Point mutations in a helical minibinder against a Herbaspirillum DUF3077 protein

The starting design is a 65-residue minibinder, two helices joined by a loop, and it has no reliably predicted position on its target, a DUF3077 domain-containing protein from an unclassified Herbaspirillum. Nothing here rests on measurement, as every structure and every effect on binding is computed.

Target sequence: MTHIDSNASTAHDDEQQQNQHHPDPTHQDFHWIEGIQQGSLYGNLLETTLDISTGIQACLQLIYTSKLEREANEDAEPAHKAAPAIGIVLADQLMRMSIASAGLLRDEARRQVECLNDMEAMDAAV

Starting binder sequence: MSRAEIVKRAIIGFAPKLLRLLKRIADDDDGDGDDSTKYLLFILFRVLADVLYNVFREVDDDDDD

Backbone model:
């Protein structure tokens, strides 16, 4: 346990950053990041990645659970059938939503990679 | 909590995050206006609307029977 934390910040962040700053997201533009990195290039991508990956994971868990429930129902006797969490139409829609969301996130990240590479090429043209 | 409510919470939590991604792409200055990106945006917006409509109706009778 490291207890030397408010002096020289080095090393990993196992220190405590808890307790006193528990802000509600007061509205400004619903950002997860607070402080001077808010709105920065990497910060925005990081927030977007957090949001989209969390949503995709939730959708995929629903889809997979529903698939397993339908498979179990096909082999179960009628008295043991359980209703799936979602129907097959909604599962298909969630799948398509996840695929499209992942594609858009990938495209946004690729654009930022290209932007960084362009900046590097401009520096190298000195 | 019922299964339908769990599904509603997950999807309602995801929808605003998707809208934020769409706004960020629009604010990123079209970045060359890739046709494939525009197509994905259209598909995503349409699928999201369908999903929200189904969730708002409580997901009953969507199984084609």
């Amino acid at each position: 346990m490291t207890h030397i934390d408010s002096n020289a910040s080095t090393a990993h962040d196992d220190e405590q950053q808890q307790n006193q700053h528990h802000p509600d997201p007061t509205h400004q533009d619903f950002h997860w990041i607070e402080g001077i990195q808010q709105g920065s290039l990497y910060g925005n991508l990081l927030e977007t990645t957090l949001d989209i990956s969390t949503g995709i994971q939730a959708c995929l868990q629903l889809i997979y659970t529903s698939k397993l429930e339908r498979e179990a129902n096909e082999d179960a006797e009628p008295a043991h059938k359980a209703a799936p969490a979602i129907g097959i139409v909604l599962a298909d829609q969630l799948m398509r939503m996840s695929i499209a969301s992942a594609g858009l996130l990938r495209d946004e990240a690729r654009r930022q990679v290209e932007c960084l590479n362009d900046m590097e090429a401009m520096d190298a043209a000195v | 909590m019922s299964r339908a409510e769990i599904v509603k919470r997950a999807i309602i939590g995801f929808a605003p995050k998707l809208l934020r991604l769409l706004k960020r792409i629009a604010d990123d200055d079209d970045g060359d206006g890739d046709d494939s990106t525009k197509y994905l945006l259209f598909i995503l917006f349409r699928v999201l609307a369908d999903v929200l409509y189904n969730v708002f109706r409580e997901v009953d009778d969507d199984d084609d029977d």

Each mutant is made from, and compared with, the best design so far, called the incumbent. Mutations are always in the binder, and the residues they contact belong to the target.

The first mutant has isoleucine in place of Lys17 in helix 1, alanine in place of Gly31 in the loop and alanine in place of Val47 in helix 2. None of the old residues has assignable contacts. If these mutations are made, the binder is predicted to bind worse. Its placement remains uncertain, so no structural reason can be given, and the starting design stays.

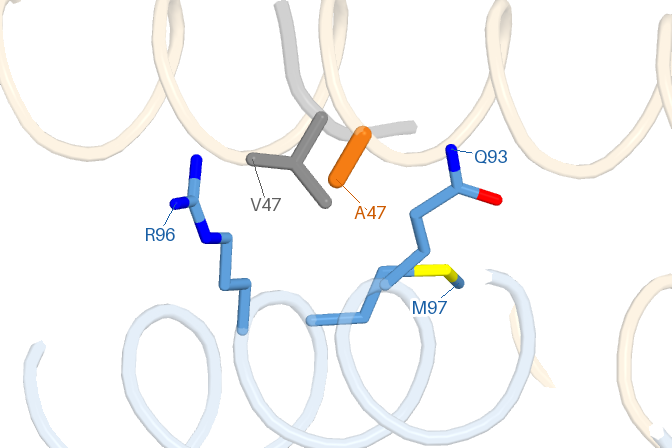
Alanine in place of Val47 near target Gln93, Arg96 and Met97, with the old side chain gray, the new one orange and target residues blue. Each close-up shows one of several predicted models, with close polar atoms joined by dashes; some don't hold up in repeat predictions, and the text doesn't count them.

The next mutant has glutamate in place of Ala10, a helix 1 residue with no defined partner. Under this mutation, predicted affinity moves upward, and the mutant becomes the incumbent. The binder now takes a definite position, with both helices against the target. Glu10 itself only grazes target Ala58, so its contacts do not explain the gain.

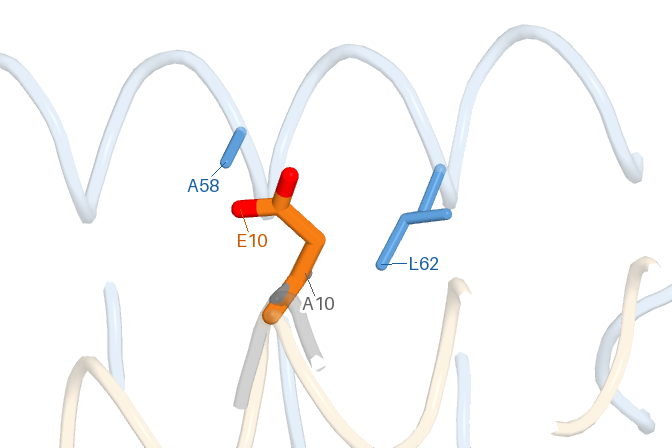
Glutamate in place of Ala10, with target Ala58 and Leu62.

Alanine is tried in place of Arg24, which in helix 1 lies against target Asn44 and hydrogen-bonds to Thr48. Put simply, the mutation makes the modelled binder stick less tightly. Ala24 has no lasting partner, and binder Val47 loses target Gln93. A methyl group is probably too short to reach this polar patch, and it cannot supply the hydrogen bond.

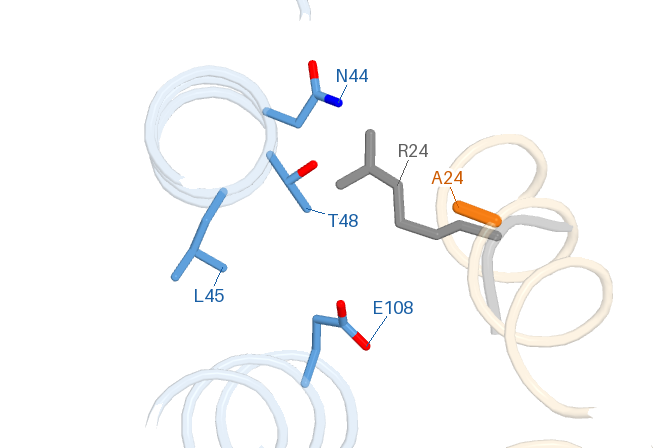
Alanine in place of Arg24, with target Asn44, Leu45, Thr48 and Glu108.

A double mutant has tryptophan in place of Glu10, which grazes target Ala58, and tyrosine in place of Val47, which rests on target Gln93, Arg96 and Met97. If both are introduced, the binder is expected to bind far worse. It no longer has a dependable position. Crowding by an aromatic ring at position 47 is plausible, but so is a cost from losing the glutamate.

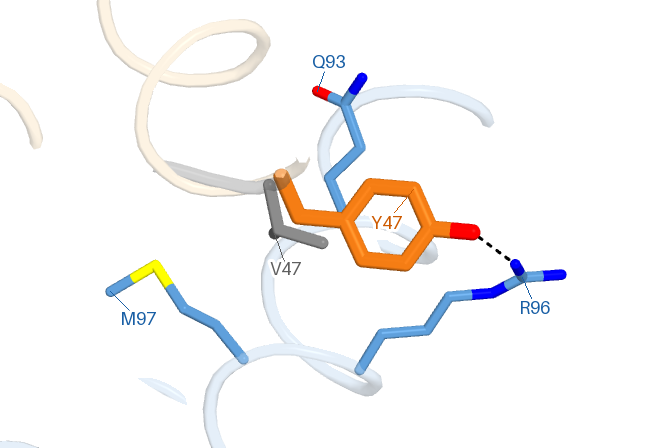
Tyrosine in place of Val47, with target Gln93, Arg96 and Met97.

Early in helix 1, glutamate goes in place of Arg3, which forms a salt bridge with target Glu69 and leans on Ala85. Under this charge reversal, computed affinity moves downward. Glu3 keeps the Ala85 contact but brings its negative charge close to Glu69. The repulsion probably outweighs new contacts from binder Leu48 and Val55 to target Met97 and Leu90.

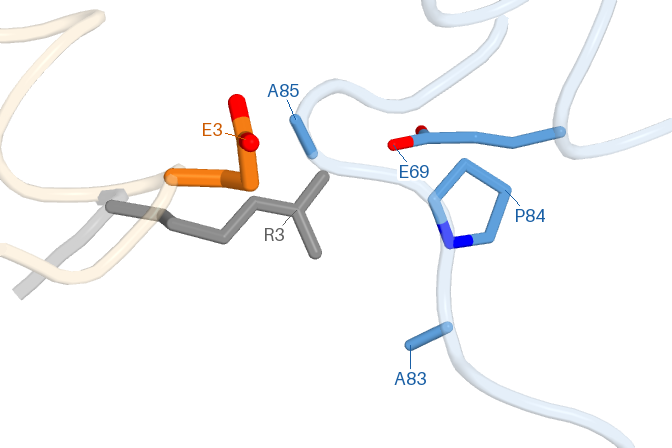
Glutamate in place of Arg3, with target Glu69 and Ala85.

Leucine in place of Glu10, at the edge of target Ala58, is paired with glutamate in place of Leu21, a helix 1 residue touching target Ile52. Put simply, the pair is predicted to make the binder stick far less tightly. No reliable arrangement emerges. A carboxylate beside nonpolar Ile52 may be costly, though the effect cannot be separated from the loss of Glu10.

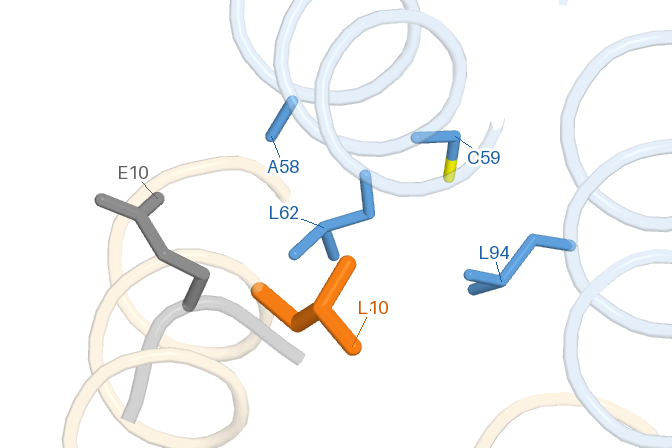
Leucine in place of Glu10, with target Ala58, Cys59, Leu62 and Leu94.

Another mutant has arginine in place of Leu21 and, in helix 2, valine in place of Leu44 and threonine in place of Asp50. Leu21 meets target Ile52, Leu44 covers target Met97, Ala100 and Leu104, and Asp50 brushes target Gln93. If all three are changed, predicted binding is worse. Arg21 forms salt bridges with target Glu47 and Asp51 but leaves Ile52, Val44 no longer reaches Met97, and Thr50 still brushes Gln93. Other contacts rearrange, and binder Arg24 loses its hydrogen bond. The new charge pairs apparently do not repay the lost nonpolar packing.

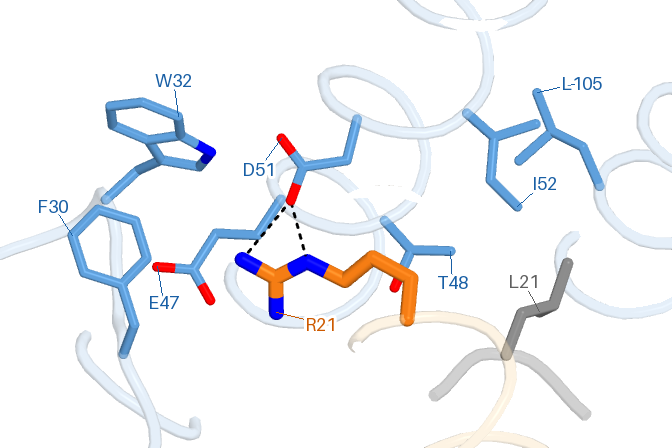
Arginine in place of Leu21, with target Glu47, Thr48, Asp51 and Ile52.

Histidine in place of Arg24 comes with tyrosine in place of Ile25, which touches target Leu104, and leucine in place of Thr37 in helix 2. Arg24 and Thr37 hydrogen-bond to target Thr48 and Asp107, respectively. Under these mutations, modelled affinity falls. The binder cannot be placed with confidence. Disrupted hydrogen bonds or the bulk of tyrosine could each contribute.

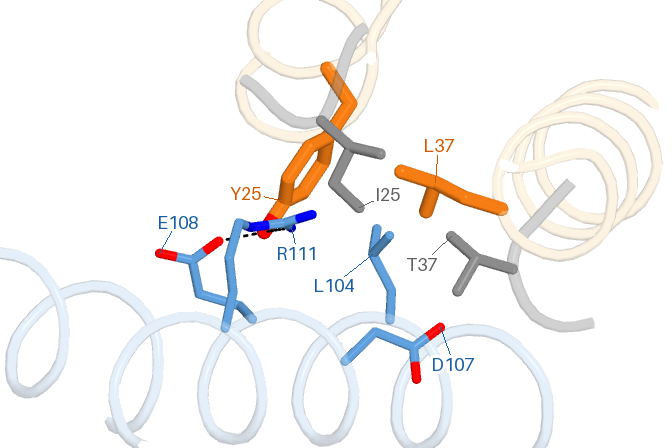
Tyrosine in place of Ile25 and leucine in place of Thr37, with target Leu104, Asp107, Glu108 and Arg111.

Glycine goes in place of Val51, which extends from helix 2 among target Leu90, Gln93, Leu94 and Met97. Put simply, this makes the binder stick far less tightly in the prediction, and its defined position is lost. Glycine probably leaves a gap in a largely hydrophobic patch, and its flexibility may also weaken the helix.

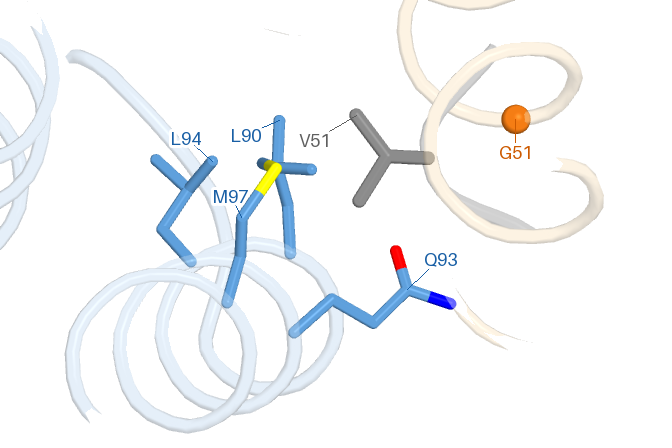
Glycine in place of Val51, with target Leu90, Gln93, Leu94 and Met97.

Leucine is then tried in place of Val51, within the same patch. If this mutation is made, the binder is predicted to bind worse. Leu51 keeps the same partners, while target Leu62 trades binder Val7 for Glu10. Together with the glycine result, this suggests a site sized for valine, where a longer side chain nudges the rest of the binder.

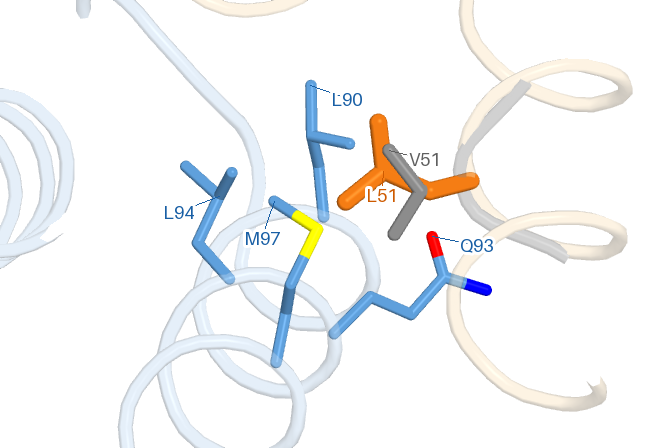
Leucine in place of Val51, with target Leu90, Gln93, Leu94 and Met97.

The next pair is threonine in place of Arg20, which makes a salt bridge from helix 1 to target Asp51, and proline in place of Ser36, which skims target Asp107 from helix 2. Under these mutations, expected affinity drops sharply. The complex becomes uncertain. Threonine cannot keep the salt bridge and proline restricts the backbone, so either may be responsible.

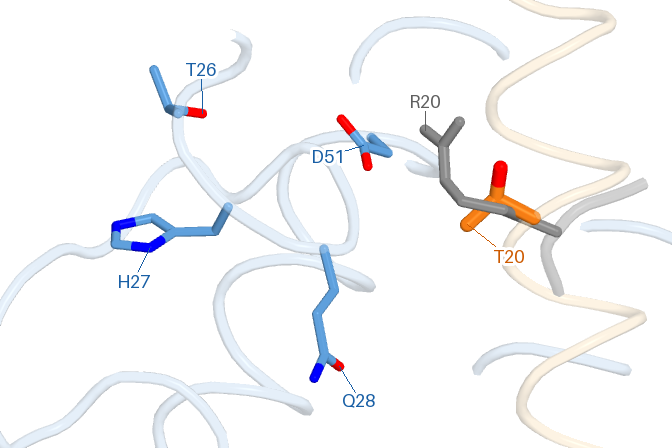
Threonine in place of Arg20, with target Thr26, His27, Gln28 and Asp51.

Isoleucine in place of Leu18, a helix 1 contact of target Met97, accompanies tryptophan in place of Ile43, which just reaches target Ala100 from helix 2. Put simply, they make the modelled binder stick less tightly. There is no trustworthy placement from which to read a cause, although both the branching of isoleucine near the backbone and the size of tryptophan could disturb the fit.

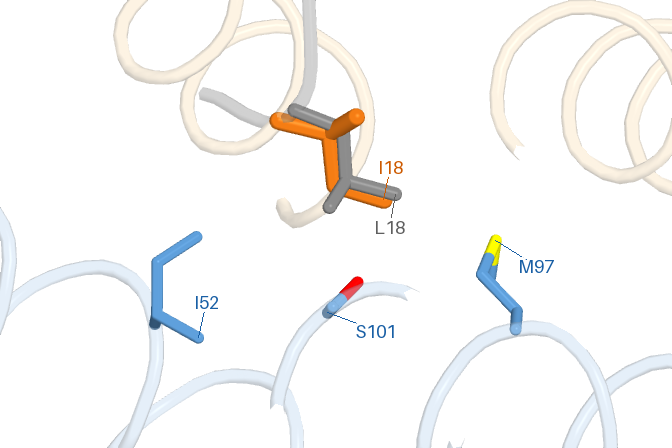
Isoleucine in place of Leu18, with target Ile52, Met97 and Ser101.

Leucine goes in place of Val7 in helix 1, and arginine in place of Asp28 in the loop. Val7 touches target Leu62 and Ile86, while Asp28 sits near the like charge of target Glu108. If both mutations are made, the binder is predicted to bind far better, and this mutant becomes the incumbent. The binder shifts, setting Leu7 against target Ala58, Gln61 and Leu62. Arg28 forms a salt bridge with Glu108 and lies along target Arg111 despite their shared charge.

Binder Lys8 gains a hydrogen bond to the backbone of target Ala85, and binder Ile11 gains target Ala58 and Cys59. The salt bridges of binder Arg3 and Arg20 and the hydrogen bond of Thr37 are lost. Better seating of helix 1 and a switch from repulsion to attraction are both plausible causes, and neither mutation can be credited alone.

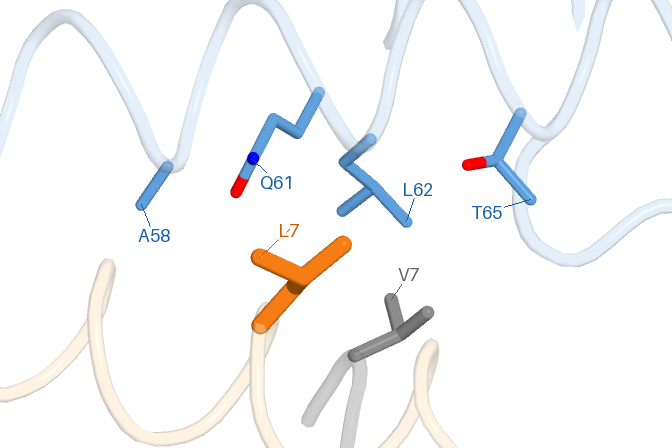
Leucine in place of Val7, with the old binder laid onto the new pose, beside target Ala58, Gln61, Leu62 and Thr65.

Serine is tried in place of Ala15, a helix 1 residue with no persistent target contact. Under this mutation, predicted affinity moves downward. Ser15 also stays clear of the target, yet binder Leu44, Val47 and Val51 change or lose partners. The effect is presumably indirect, since serine favors helices less than alanine and may alter how the two helices meet.

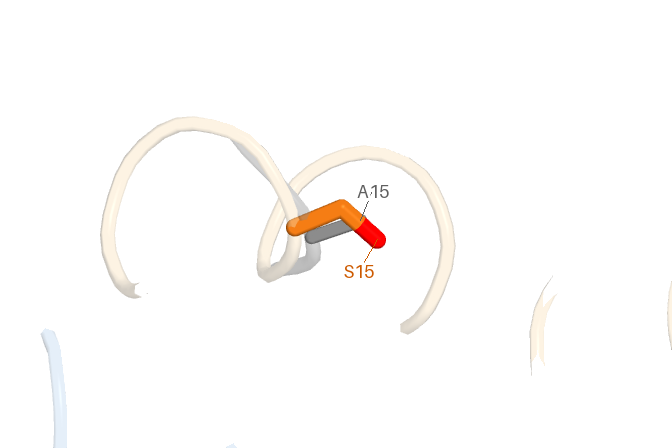
Serine in place of Ala15, with no target residue near enough to draw.

Valine returns in place of Leu7, which contacts target Ala58, Gln61 and Leu62, along with phenylalanine in place of both Arg46 and Asp50. In helix 2, Arg46 grazes target Gln93, while Asp50 now hydrogen-bonds to it and touches Leu90. Put simply, the set is predicted to make the binder stick far less tightly. The binder shifts again, Val7 returns to target Leu62 and Ile86, and the recent gains of binder Lys8 and Ile11 disappear. Phe46 finds no steady partner, and Phe50 meets target Val89 and Gln93 without the hydrogen bond. This fits a role for Leu7 in seating helix 1, though the phenylalanines may share the cost.

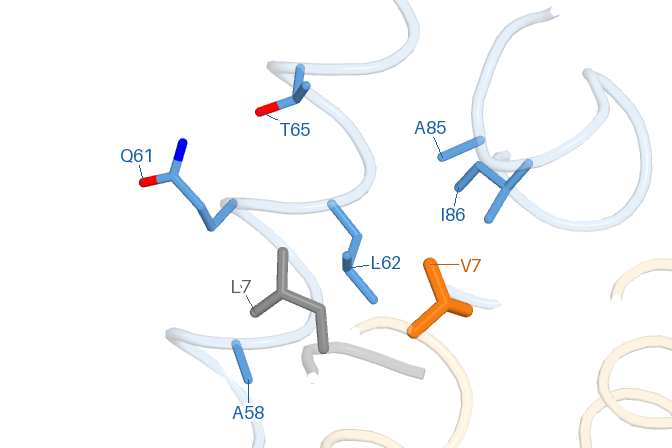
Valine in place of Leu7, with target Ala58, Gln61, Leu62 and Ile86.

Another mutant has arginine in place of Phe14, tyrosine in place of Arg20 and asparagine in place of Ile43. From helix 1, Phe14 spans target Ile52, Gly55, Cys59 and Met97. Arg20 now has no steady partner, and Ile43 skims target Gln93 and Met97. If these mutations are made, computed binding is far worse, with no dependable placement. The likeliest cause, though not isolated, is a charge replacing the ring that fills the nonpolar hollow over Gly55.

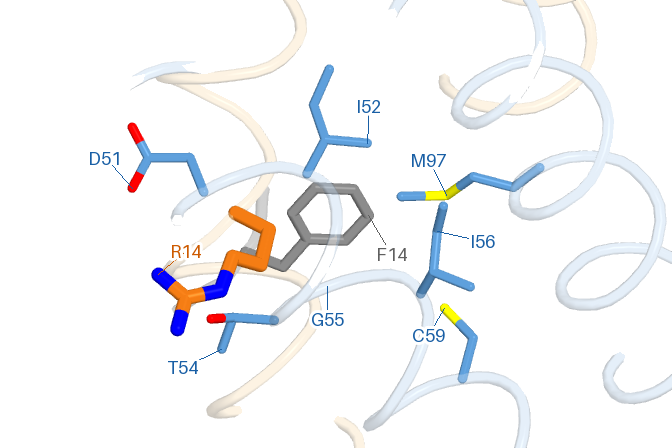
Arginine in place of Phe14, with target Ile52, Gly55, Cys59 and Met97.

Helix 2 next receives leucine in place of Val47, serine in place of Asp50 and leucine in place of Val55. Val47 touches target Gln93 and Met97, Asp50 engages target Leu90 and Gln93, and Val55 has no regular partner. Under these mutations, predicted affinity rises, and all three pass into the new incumbent. Leu47 adds target Arg96, Ser50 keeps the hydrogen bond to Gln93, and Leu55 reaches Leu90. Binder Leu44 takes over target Ala100 and Leu104 from binder Leu40, while binder Leu22 draws back from Leu104. The longer leucines probably cover this target helix more fully, but the individual contributions are unresolved.

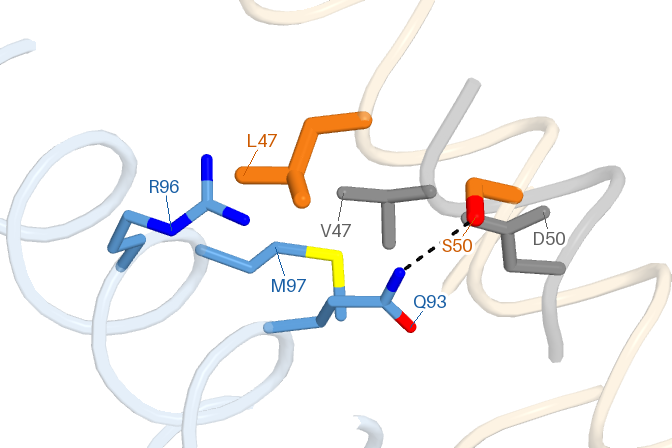
Leucine in place of Val47 and serine in place of Asp50, with the old binder laid onto the new pose, beside target Gln93, Arg96 and Met97.

Phenylalanine goes in place of Leu22, which lightly touches target Leu104 from helix 1. Put simply, the binder is expected to stick about as before, and the incumbent is retained. Phe22 does settle against Leu104, but this may add little because other binder residues already cover that side chain.

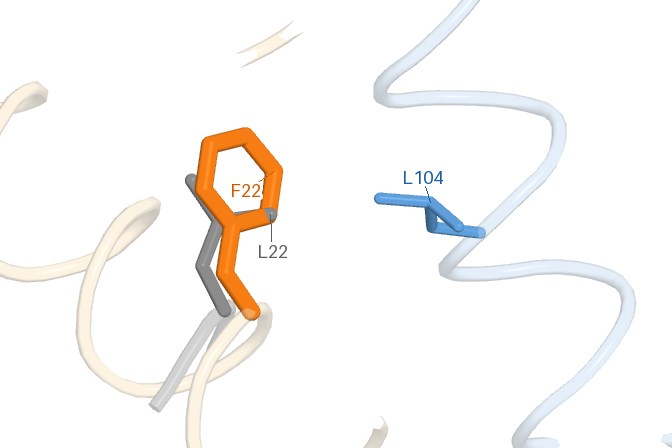
Phenylalanine in place of Leu22, with target Leu104.

Glutamate in place of Arg3, which now only brushes target Gln61, is combined with lysine in place of Leu21, which nestles among target Thr48, Ile52, Leu104 and Glu108. If both mutations are made, the binder is predicted to bind far worse. Glu3 has no lasting contact. Lys21 forms a salt bridge with Glu108 but gives up Ile52 and Leu104, and binder Ile11, Phe14 and Arg24 also lose contacts. As with arginine at position 21, a salt bridge seems a poor exchange for hydrophobic packing, although Glu3, unfavorable alone in the earlier arrangement, may contribute.

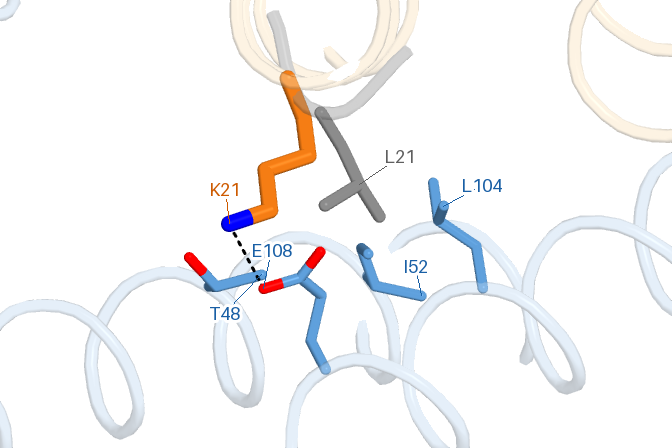
Lysine in place of Leu21, with target Thr48, Ile52, Leu104 and Glu108.

The best design overall carries Leu7, Glu10, Arg28, Leu47, Ser50 and Leu55. It is predicted to bind far better than the starting design, through a confidently modelled interface.

Final binder sequence: MSRAEILKREIIGFAPKLLRLLKRIADRDDGDGDDSTKYLLFILFRLLASVLYNLFREVDDDDDD

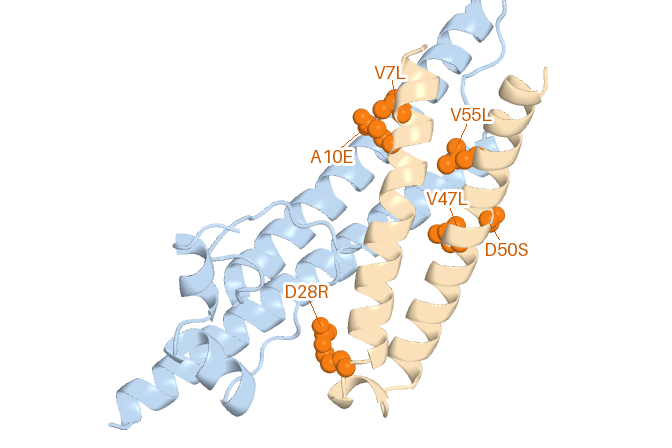
The whole final complex, with the target pale blue, the binder pale orange and side chains that differ from the start as orange spheres.

The predictions favor a binder that lays a continuous nonpolar face across the target's helical surface. On helix 1, Leu7 and Ile11 cover target Ala58 and Leu62, the Phe14 ring lies over target Gly55, Leu18 meets target Met97, and Leu21 links target Ile52 and Leu104, with Ile25 alongside. On helix 2, leucines at positions 44, 47, 48 and 55 follow the target from Leu104 to Leu90, and position 51 prefers valine to both glycine and leucine.

Around this core, the favored design matches polar groups to their partners. Binder Lys17 and Arg28 pair with target Asp51 and Glu108, Arg24 hydrogen-bonds to target Thr48, Lys8 to the backbone of target Ala85, and Ser50 and Asn54 to target Gln93. Binder Glu10 and Ala15 are also preferred, despite little or no direct contact. The predictions argue against shortening Arg24 or placing acidic side chains near target glutamates. With less certainty, because the mutations came in groups, they also disfavor charges at positions 14 and 21 and added aromatic bulk on helix 2.